The binding site on flavodoxin, a small flavin-carrying electron-transfer protein, posed a problem of mixed chemistry. It was built entirely of loops, where greasy tryptophan and methionine side chains lay among acidic groups and stretches of backbone left open by glycines. A binder had to cover the nonpolar parts without stripping water from polar groups that it could not pair.

Target sequence: MKQAVVLFWSMTGNTAAMAQAVAEGGQNAGLDVRLCQVSEITPQEALSFDVLAMGCPAMGAEVLEEGEFEPFFTQLESGLHGKTVALFGSYDWGDGQWMRDWAERTQADGARLVGGEGLIVHGTPDEDGLAQCRQLGAALAN

Starting minibinder, 70 residues: NLPGESPEARKRRKALEALAGALRFLAREITEAEARAEANGGTFTPEDAKLYKMLVRYFILYTGQRRALQ

Predicted structure:
């Protein structure tokens, strides 16, 4: 059984809701899924999973959250070559640029990005947004 | 995109636009947090108090980006 980790940071709960739906989609597709916040796992442990889904909202000037998520991801990057990765997050301002930058960075690290881009939701995820998160999680099983 | 704008100047202008959006969002959220505090005897929740800290931080970042365009 393929081992997946869904890890995230969330400010208002929007990205946490997305992360839950991604985990559910992966479980429904036959993955053994661990769902956790970045504070609950080390980068080294995260890299031990077969596939990773990572969630972070747009913060500040459309960057990854700088206190916890960015340092975690920076340490993760050296192990991403050849990894299958999904990216997701919500935004309350901006136009999605943080995700375009993050996807480009992740691909430059050598990861295979599920869907070729990250999944974004504006504000609170509605049922269509949660359905897309479940589909993203299921795609990790391929 | 502005004529003659360097890639670095474009990046700073986009950062300013994003920070302006963040500040507008926080102003709306703080207005709602004040209404919640009024309903709760004038006391903010810890989550709502964080909105003020974010506002100050993003304002400082905004002014820094404006200076860097000089």
């Amino acid at each position: 059984m393929k081992q997946a980790v869904v890890l995230f940071w969330s400010m208002t709960g929007n990205t946490a809701a997305m992360a839950q739906a991604v985990a559910e989609g992966g479980q429904n597709a036959g993955l053994d899924v661990r769902l956790c916040q970045v504070s609950e796992i080390t980068p080294q442990e995260a890299l031990s999973f077969d596939v990773l889904a990572m969630g972070c909202p747009a913060m500040g000037a459309e960057v990854l959250e700088e206190g916890e998520f960015e340092p975690f991801f920076t340490q993760l990057e050296s192990g991403l070559h050849g990894k299958t990765v999904a990216l997701f997050g919500s935004y309350d301002w901006g136009d999605g640029q943080w995700m375009r930058d993050w996807a480009e960075r992740t691909q430059a690290d050598g990861a295979r990005l599920v869907g070729g881009e990250g999944l974004i939701v504006h504000g609170t995820p509605d049922e269509d947004g949660l359905a897309q998160c479940r589909q993203l999680g299921a795609a990790l099983a391929n | 995109n502005l004529p003659g704008e360097s890639p670095e100047a474009r990046k700073r202008r986009k950062a300013l636009e994003a920070l302006a959006g963040a500040l507008r969002f926080l102003a709306r959220e703080i207005t709602e947090a004040e209404a919640r505090a009024e309903a709760n005897g004038g006391t903010f929740t810890p989550e709502d108090a964080k909105l003020y800290k974010m506002l100050v931080r993003y304002f400082i970042l905004y002014t820094g980006q404006r200076r860097a365009l000089q």

On the target, the site comprised Trp9 to Thr12, Met59 to Glu62, Glu65 to Gly67 and Asp92 to Gly94. From the binder's first helix, Ala18 lay against target Ala61, Leu19 against Gly60 and Ala61, Ala22 against Trp93, and Phe25 against Asp92 and Trp93. From its second helix, Met54 met target Met11, while Tyr58 touched target Gly60 and Trp93 and hydrogen-bonded to the Gly60 backbone.

All structures and binding effects here were computed, and only experiments could confirm them. Each round mutated the working design, meaning the best binder up to that point.

## Round 1: position 2

The mutation p.Leu2Asn, in the binder's N-terminal loop, left predicted binding about the same. Neither the hydrophobic leucine nor the polar asparagine made lasting contact with the target, which probably explained the indifference. The starting sequence remained the working design.

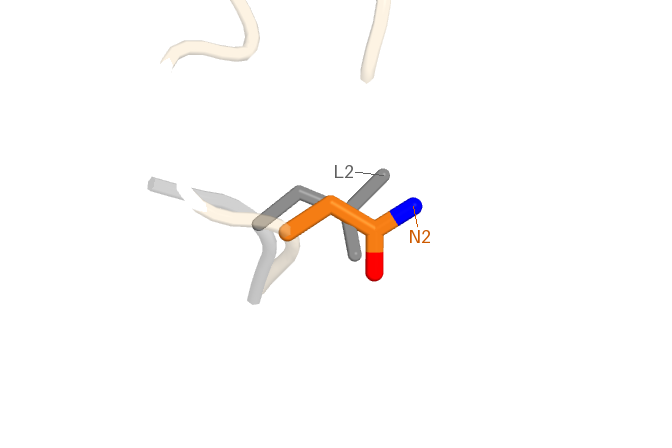
Close-up of p.Leu2Asn, with the old side chain gray and the new one orange; target residues, blue in these close-ups, were too distant to be drawn. Here and below, any dashes link polar atoms that lie close in one sampled model; the text follows the consensus of the predictions, so the two can differ.

## Round 2: position 18

With p.Ala18Thr in the first helix, predicted binding was essentially unchanged. Threonine rested on target Ala61 just as alanine had. There appeared to be room for its extra methyl and hydroxyl groups, but they found no new partner, and the mutation was not kept.

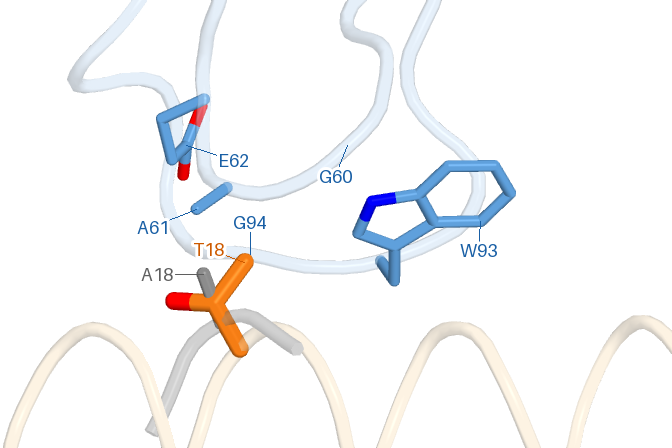
The p.Ala18Thr mutation beside target Gly60, Ala61, Glu62, Trp93 and Gly94.

## Round 3: position 25

Further along the first helix, p.Phe25Met made predicted binding much weaker. The phenylalanine ring had lain against target Asp92 and Trp93, whereas the methionine variant could not be placed reliably on the target. A flexible chain, though still hydrophobic, was probably a poor substitute for a broad, rigid ring next to tryptophan. Phe25 stayed.

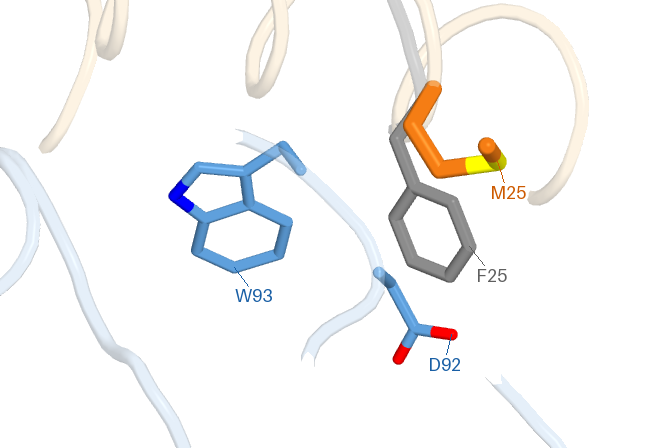
The p.Phe25Met variant laid onto the earlier design's pose, with target Asp92 and Trp93.

## Round 4: position 22

Predicted binding was far weaker after p.Ala22Val, also in the first helix. Alanine's methyl group had fitted against target Trp93, and with valine no convincing complex emerged. Valine branches right beside the backbone, so it may have put bulk where the helix and target approached closely. The mutation was dropped.

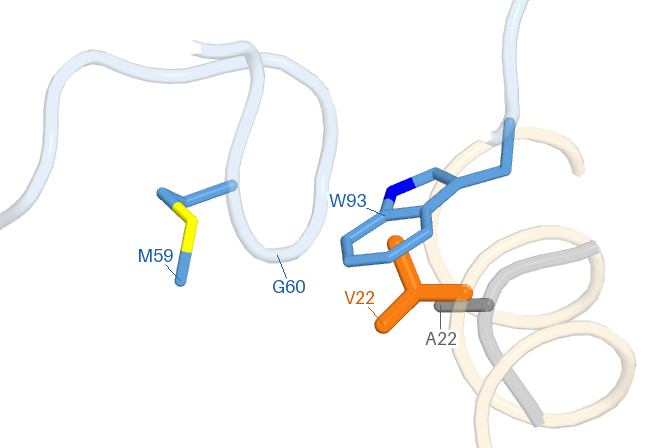
The p.Ala22Val variant superimposed on the earlier pose, near target Met59, Gly60 and Trp93.

## Round 5: position 25

The mutation p.Phe25Val gave much weaker predicted binding and was discarded. Valine still touched target Asp92 and Trp93, so the identity of the partners did not explain the loss. Taken with the methionine result, it suggested that hydrophobicity alone was insufficient here, and that the reach and flat face of the ring mattered.

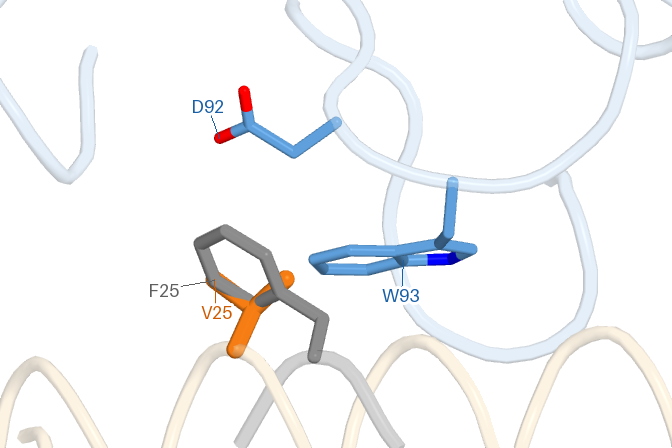
The p.Phe25Val mutation against target Asp92 and Trp93.

## Round 6: positions 21, 22 and 25

Three first-helix mutations, p.Gly21Ala/p.Ala22Tyr/p.Phe25Val, together left predicted binding far weaker. All three original residues had faced target Trp93, although Gly21 only grazed it, and the variant had no dependable binding geometry. Valine at 25 had been damaging alone and might have sufficed for the loss, so the added bulk at 21 and 22 could not be judged. None was retained.

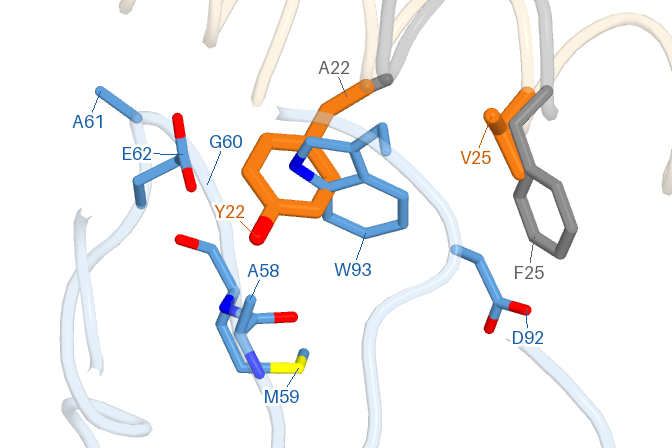
The p.Ala22Tyr/p.Phe25Val mutations overlaid on the earlier pose, with target Ala58 to Glu62, Asp92 and Trp93.

## Round 7: positions 18, 19 and 58

Predicted binding became much weaker with p.Ala18Arg/p.Leu19Thr/p.Tyr58Leu, which spanned both helices. The original residues had together covered target Gly60 and Ala61, and the position of their replacements on the target was uncertain. Leucine lacks the hydroxyl that lets a tyrosine side chain hydrogen-bond, threonine offers less nonpolar surface than leucine, and arginine adds length and charge. Any of these could have contributed, and the set was rejected.

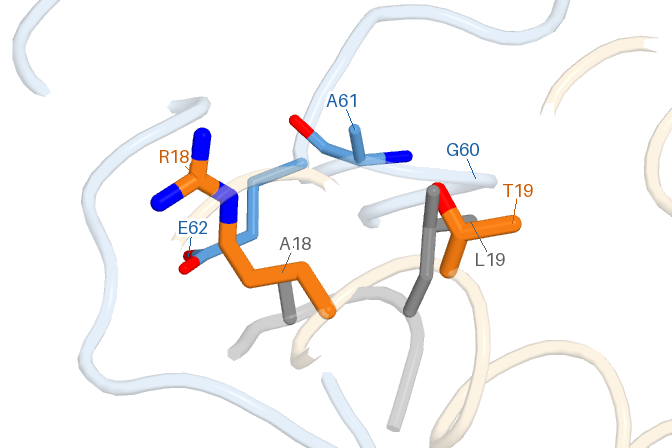
The p.Ala18Arg/p.Leu19Thr mutations next to target Gly60, Ala61 and Glu62.

## Round 8: position 22

On its own, p.Ala22Leu made predicted binding far weaker. The compact contact between alanine and target Trp93 gave way to a complex that could not be modelled with confidence. Leucine branches one carbon further out than valine, but its forked end apparently fitted no better. The working design kept Ala22.

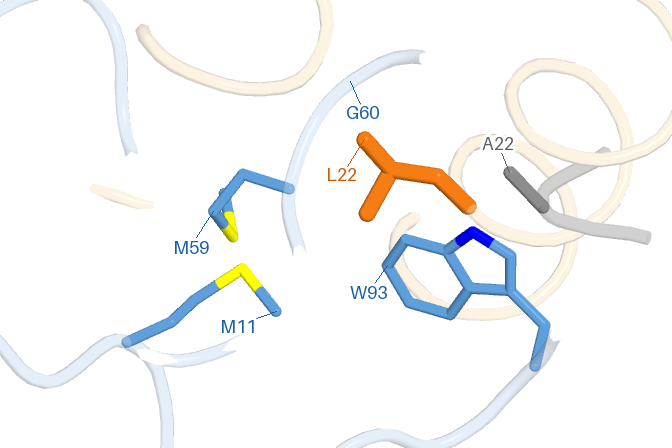
The p.Ala22Leu mutation among target Met11, Met59, Gly60 and Trp93.

## Round 9: positions 18, 21 and 22

For p.Ala18Ile/p.Gly21Leu/p.Ala22Ile, predicted binding was much weaker. Three small first-helix residues near target Ala61 and Trp93 became large and branched, and no trustworthy arrangement was found. Isoleucine at 22 shared valine's branching, which made it a plausible cause, though this round did not isolate it. The working design was left unchanged.

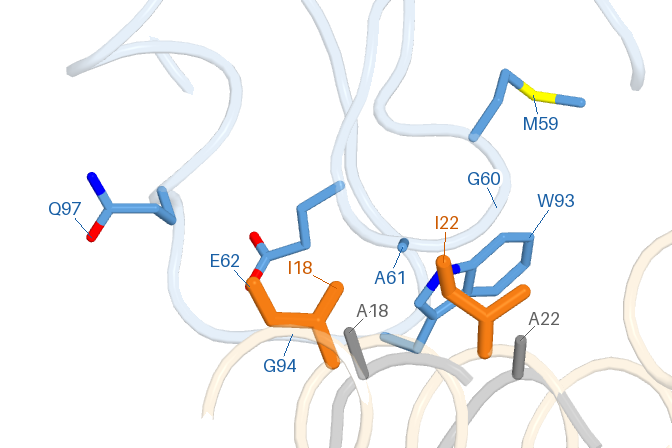
The p.Ala18Ile/p.Ala22Ile mutations placed on the earlier pose, with target Met59 to Glu62, Trp93, Gly94 and Gln97.

## Round 10: positions 18, 21 and 58

The combination p.Ala18Asn/p.Gly21Tyr/p.Tyr58Val produced far weaker predicted binding and was set aside. Its docking was too uncertain to assign new contacts. Tyrosine at 21 may have crowded target Trp93, which glycine had merely brushed, while valine at 58 could not supply a side-chain hydrogen bond to target Gly60. Neither effect was separable from that of the polar asparagine at 18.

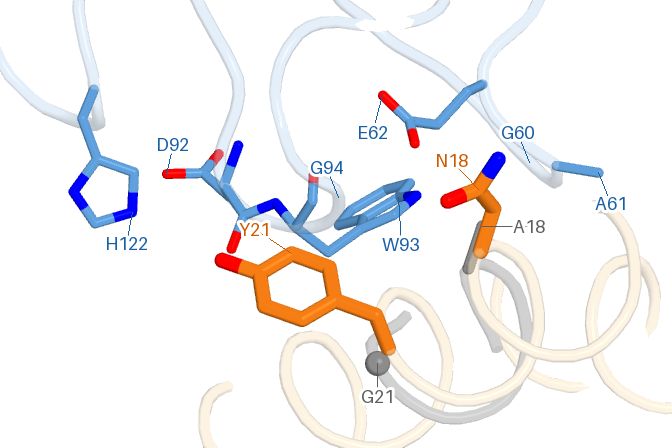
The p.Ala18Asn/p.Gly21Tyr mutations mapped onto the earlier pose, with target Gly60 to Glu62, Asp92 to Gly94 and His122.

## Round 11: positions 18, 22 and 25

After p.Ala18Glu/p.Ala22Gln/p.Phe25Leu, predicted binding was much weaker. The first helix had presented nonpolar side chains to target Ala61, Asp92 and Trp93, and the variant settled into no clear binding mode. Loss of the ring at 25, burial of an amide at 22 and a negative charge near target Glu62 were all possible causes. The starting sequence still served as the working design.

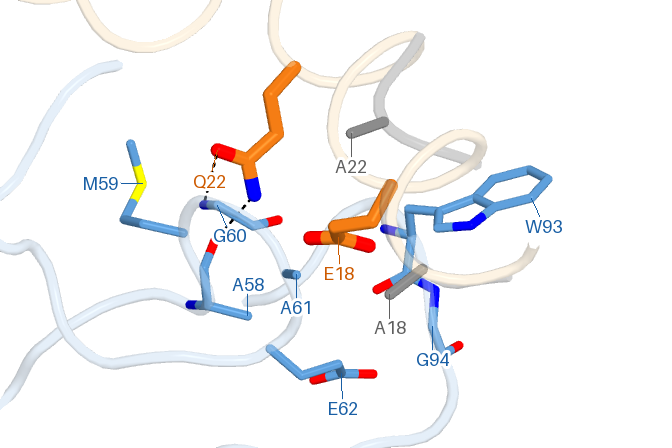
The p.Ala18Glu/p.Ala22Gln mutations near target Ala58 to Glu62, Trp93 and Gly94.

## Round 12: position 22

With p.Ala22Met, predicted binding was stronger. Alanine had touched target Trp93, but methionine lay against Met59 and Gly60, and the binder shifted on the site. Binder Ala18 now reached target Trp93, Phe25 reached Thr12, and Leu26 reached Met11. In exchange, binder Tyr58 lost its contacts with target Gly60 and Trp93, including the backbone hydrogen bond.

Size alone therefore could not explain the valine and leucine results. Being unbranched and flexible, methionine could probably bend into a space that they could not use. This variant became the working design.

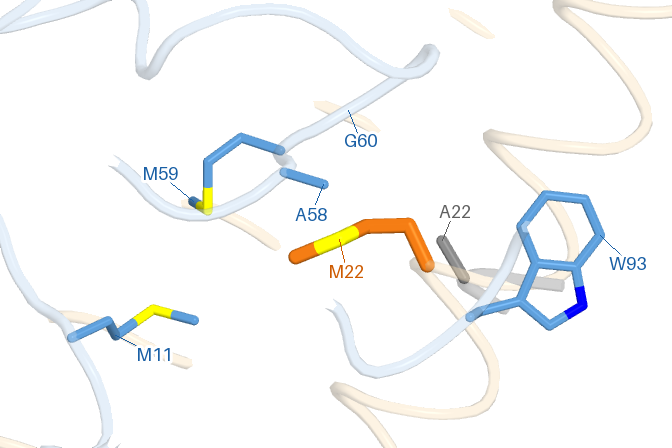
The p.Ala22Met mutation with target Met11, Ala58, Met59, Gly60 and Trp93.

## Round 13: position 1

At the binder's N-terminus, p.Asn1Gln made predicted binding far weaker. Neither amide had a steady partner on the target, yet the interface changed. Binder Ala18 traded its packing against target Trp93 for a hydrogen bond from its own backbone, and binder Met22 and Phe25 gained contact with target Met11. In the second helix, Leu51 lost target Thr12 and Leu55 lost Met11. The contacts did not explain how so mild and remote a mutation had this effect. Asn1 was kept.

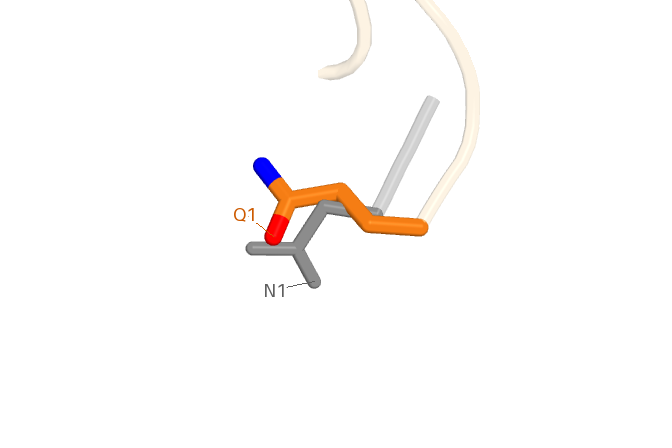
The p.Asn1Gln mutation, with no target residue near enough to be drawn.

## Round 14: position 17

The first-helix charge reversal p.Glu17Lys led to much weaker predicted binding and was not adopted. Lysine might have seemed suited to an acidic site, but like the glutamate it made no persistent target contact. Binder Ala18, Met22 and Phe25 changed contacts as in the previous round, while binder Leu51 lost target Met11 and Thr12. Looser second-helix packing may have mattered in both rounds, although its link to the mutations was unclear.

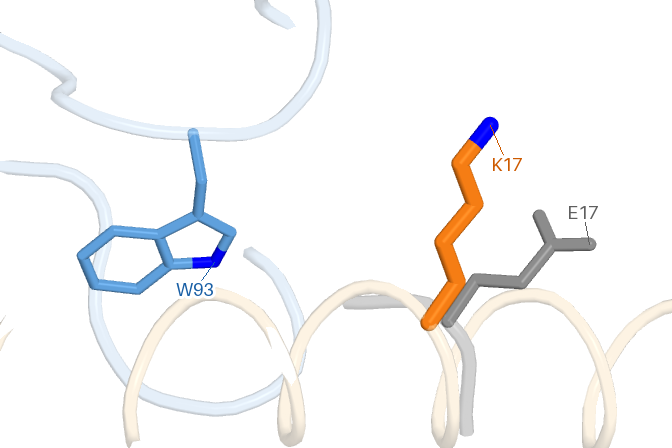
The p.Glu17Lys mutation and target Trp93.

## Round 15: positions 18, 22 and 67

Predicted binding grew stronger with p.Ala18Leu/p.Met22Ala/p.Arg67Glu. Where Ala18 had touched target Ala61 and Trp93, leucine lay along Ala61 and Glu62, and the restored Ala22 returned to target Trp93. Position 67, in the second helix, had no stable target contact before or after. Binder Tyr58 lost contact with target Met11, and binder Gln65 lost a hydrogen bond to target Glu66.

Leucine plausibly covered more of the target loop while alanine left room for the tryptophan, but no single mutation could be credited. All three passed into the working design.

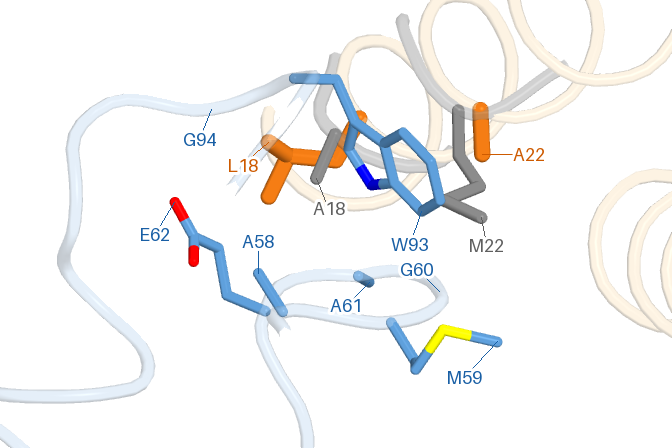
The p.Ala18Leu/p.Met22Ala mutations beside target Ala58 to Glu62, Trp93 and Gly94.

## Round 16: positions 19, 22 and 57

The set p.Leu19Pro/p.Ala22Gln/p.Arg57Gln left predicted binding far weaker. Binder Leu19 had rested on target Gly60 and Ala22 on Trp93, while Arg57 in the second helix had no regular partner. The variant yielded no credible complex. Proline, which lacks the backbone NH needed within a helix, was a likely culprit, though it was not tested alone. None of these mutations was carried forward.

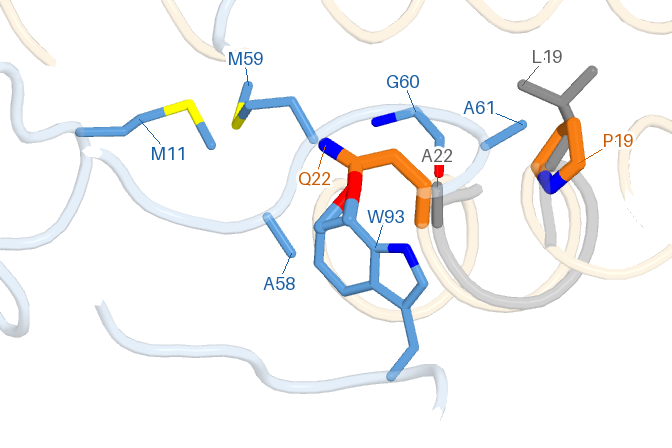
The p.Leu19Pro/p.Ala22Gln mutations with target Met11, Ala58 to Ala61 and Trp93.

## Round 17: positions 15, 22 and 58

With p.Ala15Glu/p.Ala22Gln/p.Tyr58His, predicted binding was weaker. Glu15 pressed against target Ala61, which alanine had only skimmed. Gln22 kept contact with target Trp93 and also touched Gly60, hydrogen-bonding to its backbone. His58 preserved tyrosine's contacts with target Trp9, Met59 and Glu65, including the hydrogen bond to Glu65.

Elsewhere, binder Gln65 regained its hydrogen bond to target Glu66, but binder Tyr62 lost its packing on Glu66 and its hydrogen bond to the Gly60 backbone. Gln22 may thus have displaced an existing bond in forming its own, though the three mutations' effects were not separated. The working design stood.

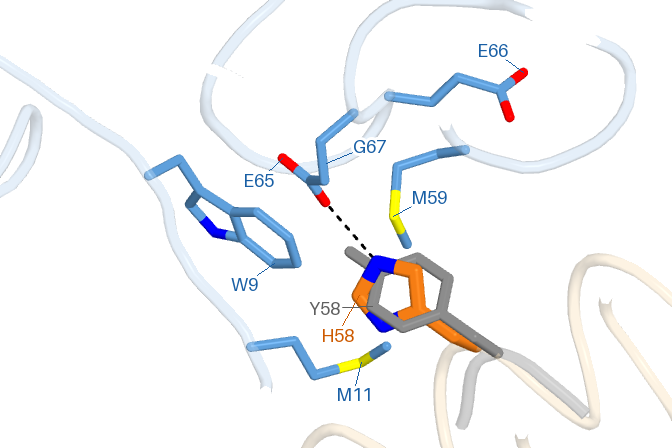
The p.Tyr58His mutation among target Trp9, Met11, Met59 and Glu65 to Gly67.

## Round 18: position 15

In the first helix, p.Ala15Phe made predicted binding much weaker. The ring turned a glancing contact with target Ala61 into a fuller one. Binder Phe25 also gained target Met11, Met54 gained Met59, and Arg57 formed a salt bridge with Glu66. However, binder Leu55 lost target Met11, and binder Tyr58 lost Trp9 and Met59. That second-helix packing was apparently worth more than the additions, and the mutation was rejected.

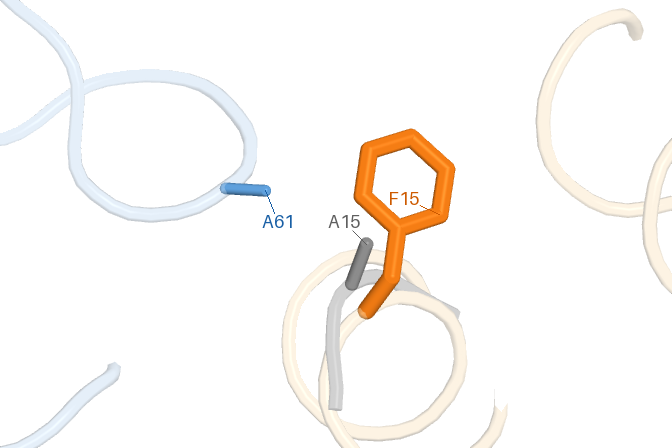
The p.Ala15Phe mutation against target Ala61.

## The resulting design

The best design overall came from round 15, and its predicted binding was much stronger than that of the start, with a confidently modelled interface. Because position 22 had returned to alanine, it differed from the start only by p.Ala18Leu/p.Arg67Glu.

Final sequence: NLPGESPEARKRRKALELLAGALRFLAREITEAEARAEANGGTFTPEDAKLYKMLVRYFILYTGQREALQ

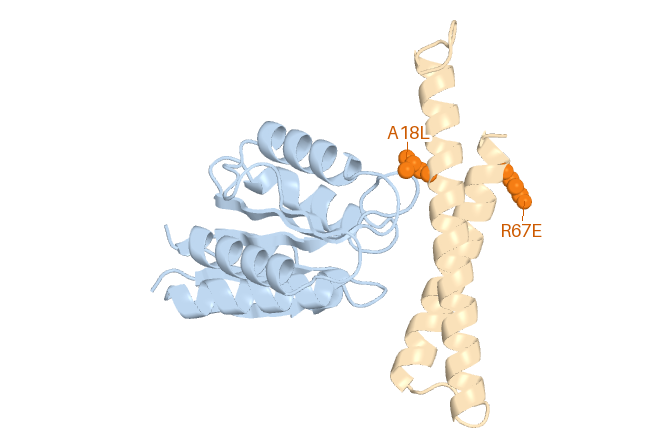
The whole final complex, with the target pale blue, the binder pale orange and the side chains changed by p.Ala18Leu/p.Arg67Glu as orange spheres.

For this target, the predictions favored a nonpolar face on the binder's first helix: Leu18 on target Ala61 and Glu62, Leu19 on Gly60, Ala22 on Trp93, Phe25 on Thr12, Asp92 and Trp93, and Leu26 on Met11. Single mutations supported an aromatic ring at 25 and an unbranched residue at 22, either alanine or, with a shifted pose, methionine. Leucine at 18 was favored only as part of a combination.

On the second helix, the favored design surrounded target Met11 with hydrophobic Leu51, Met54 and Leu55, and used tyrosines where both packing and hydrogen bonding were available. Binder Tyr58 lay on target Trp9 and Met59 and bonded to Glu65, while binder Tyr62 lay on Met59 and bonded to Glu66 and the Gly60 backbone. These roles rested mainly on modelled contacts, since none of these positions was mutated alone.

The predictions argued against valine or leucine at binder position 22, methionine or valine at 25, and phenylalanine at 15, and probably against proline within the first helix. They also disfavored Gln1 and Lys17, so positions without target contacts were not automatically free to change. Overall, they favored side chains shaped to the loops around target Met11, Gly60 and Trp93 over added bulk that cost packing elsewhere without enough in return.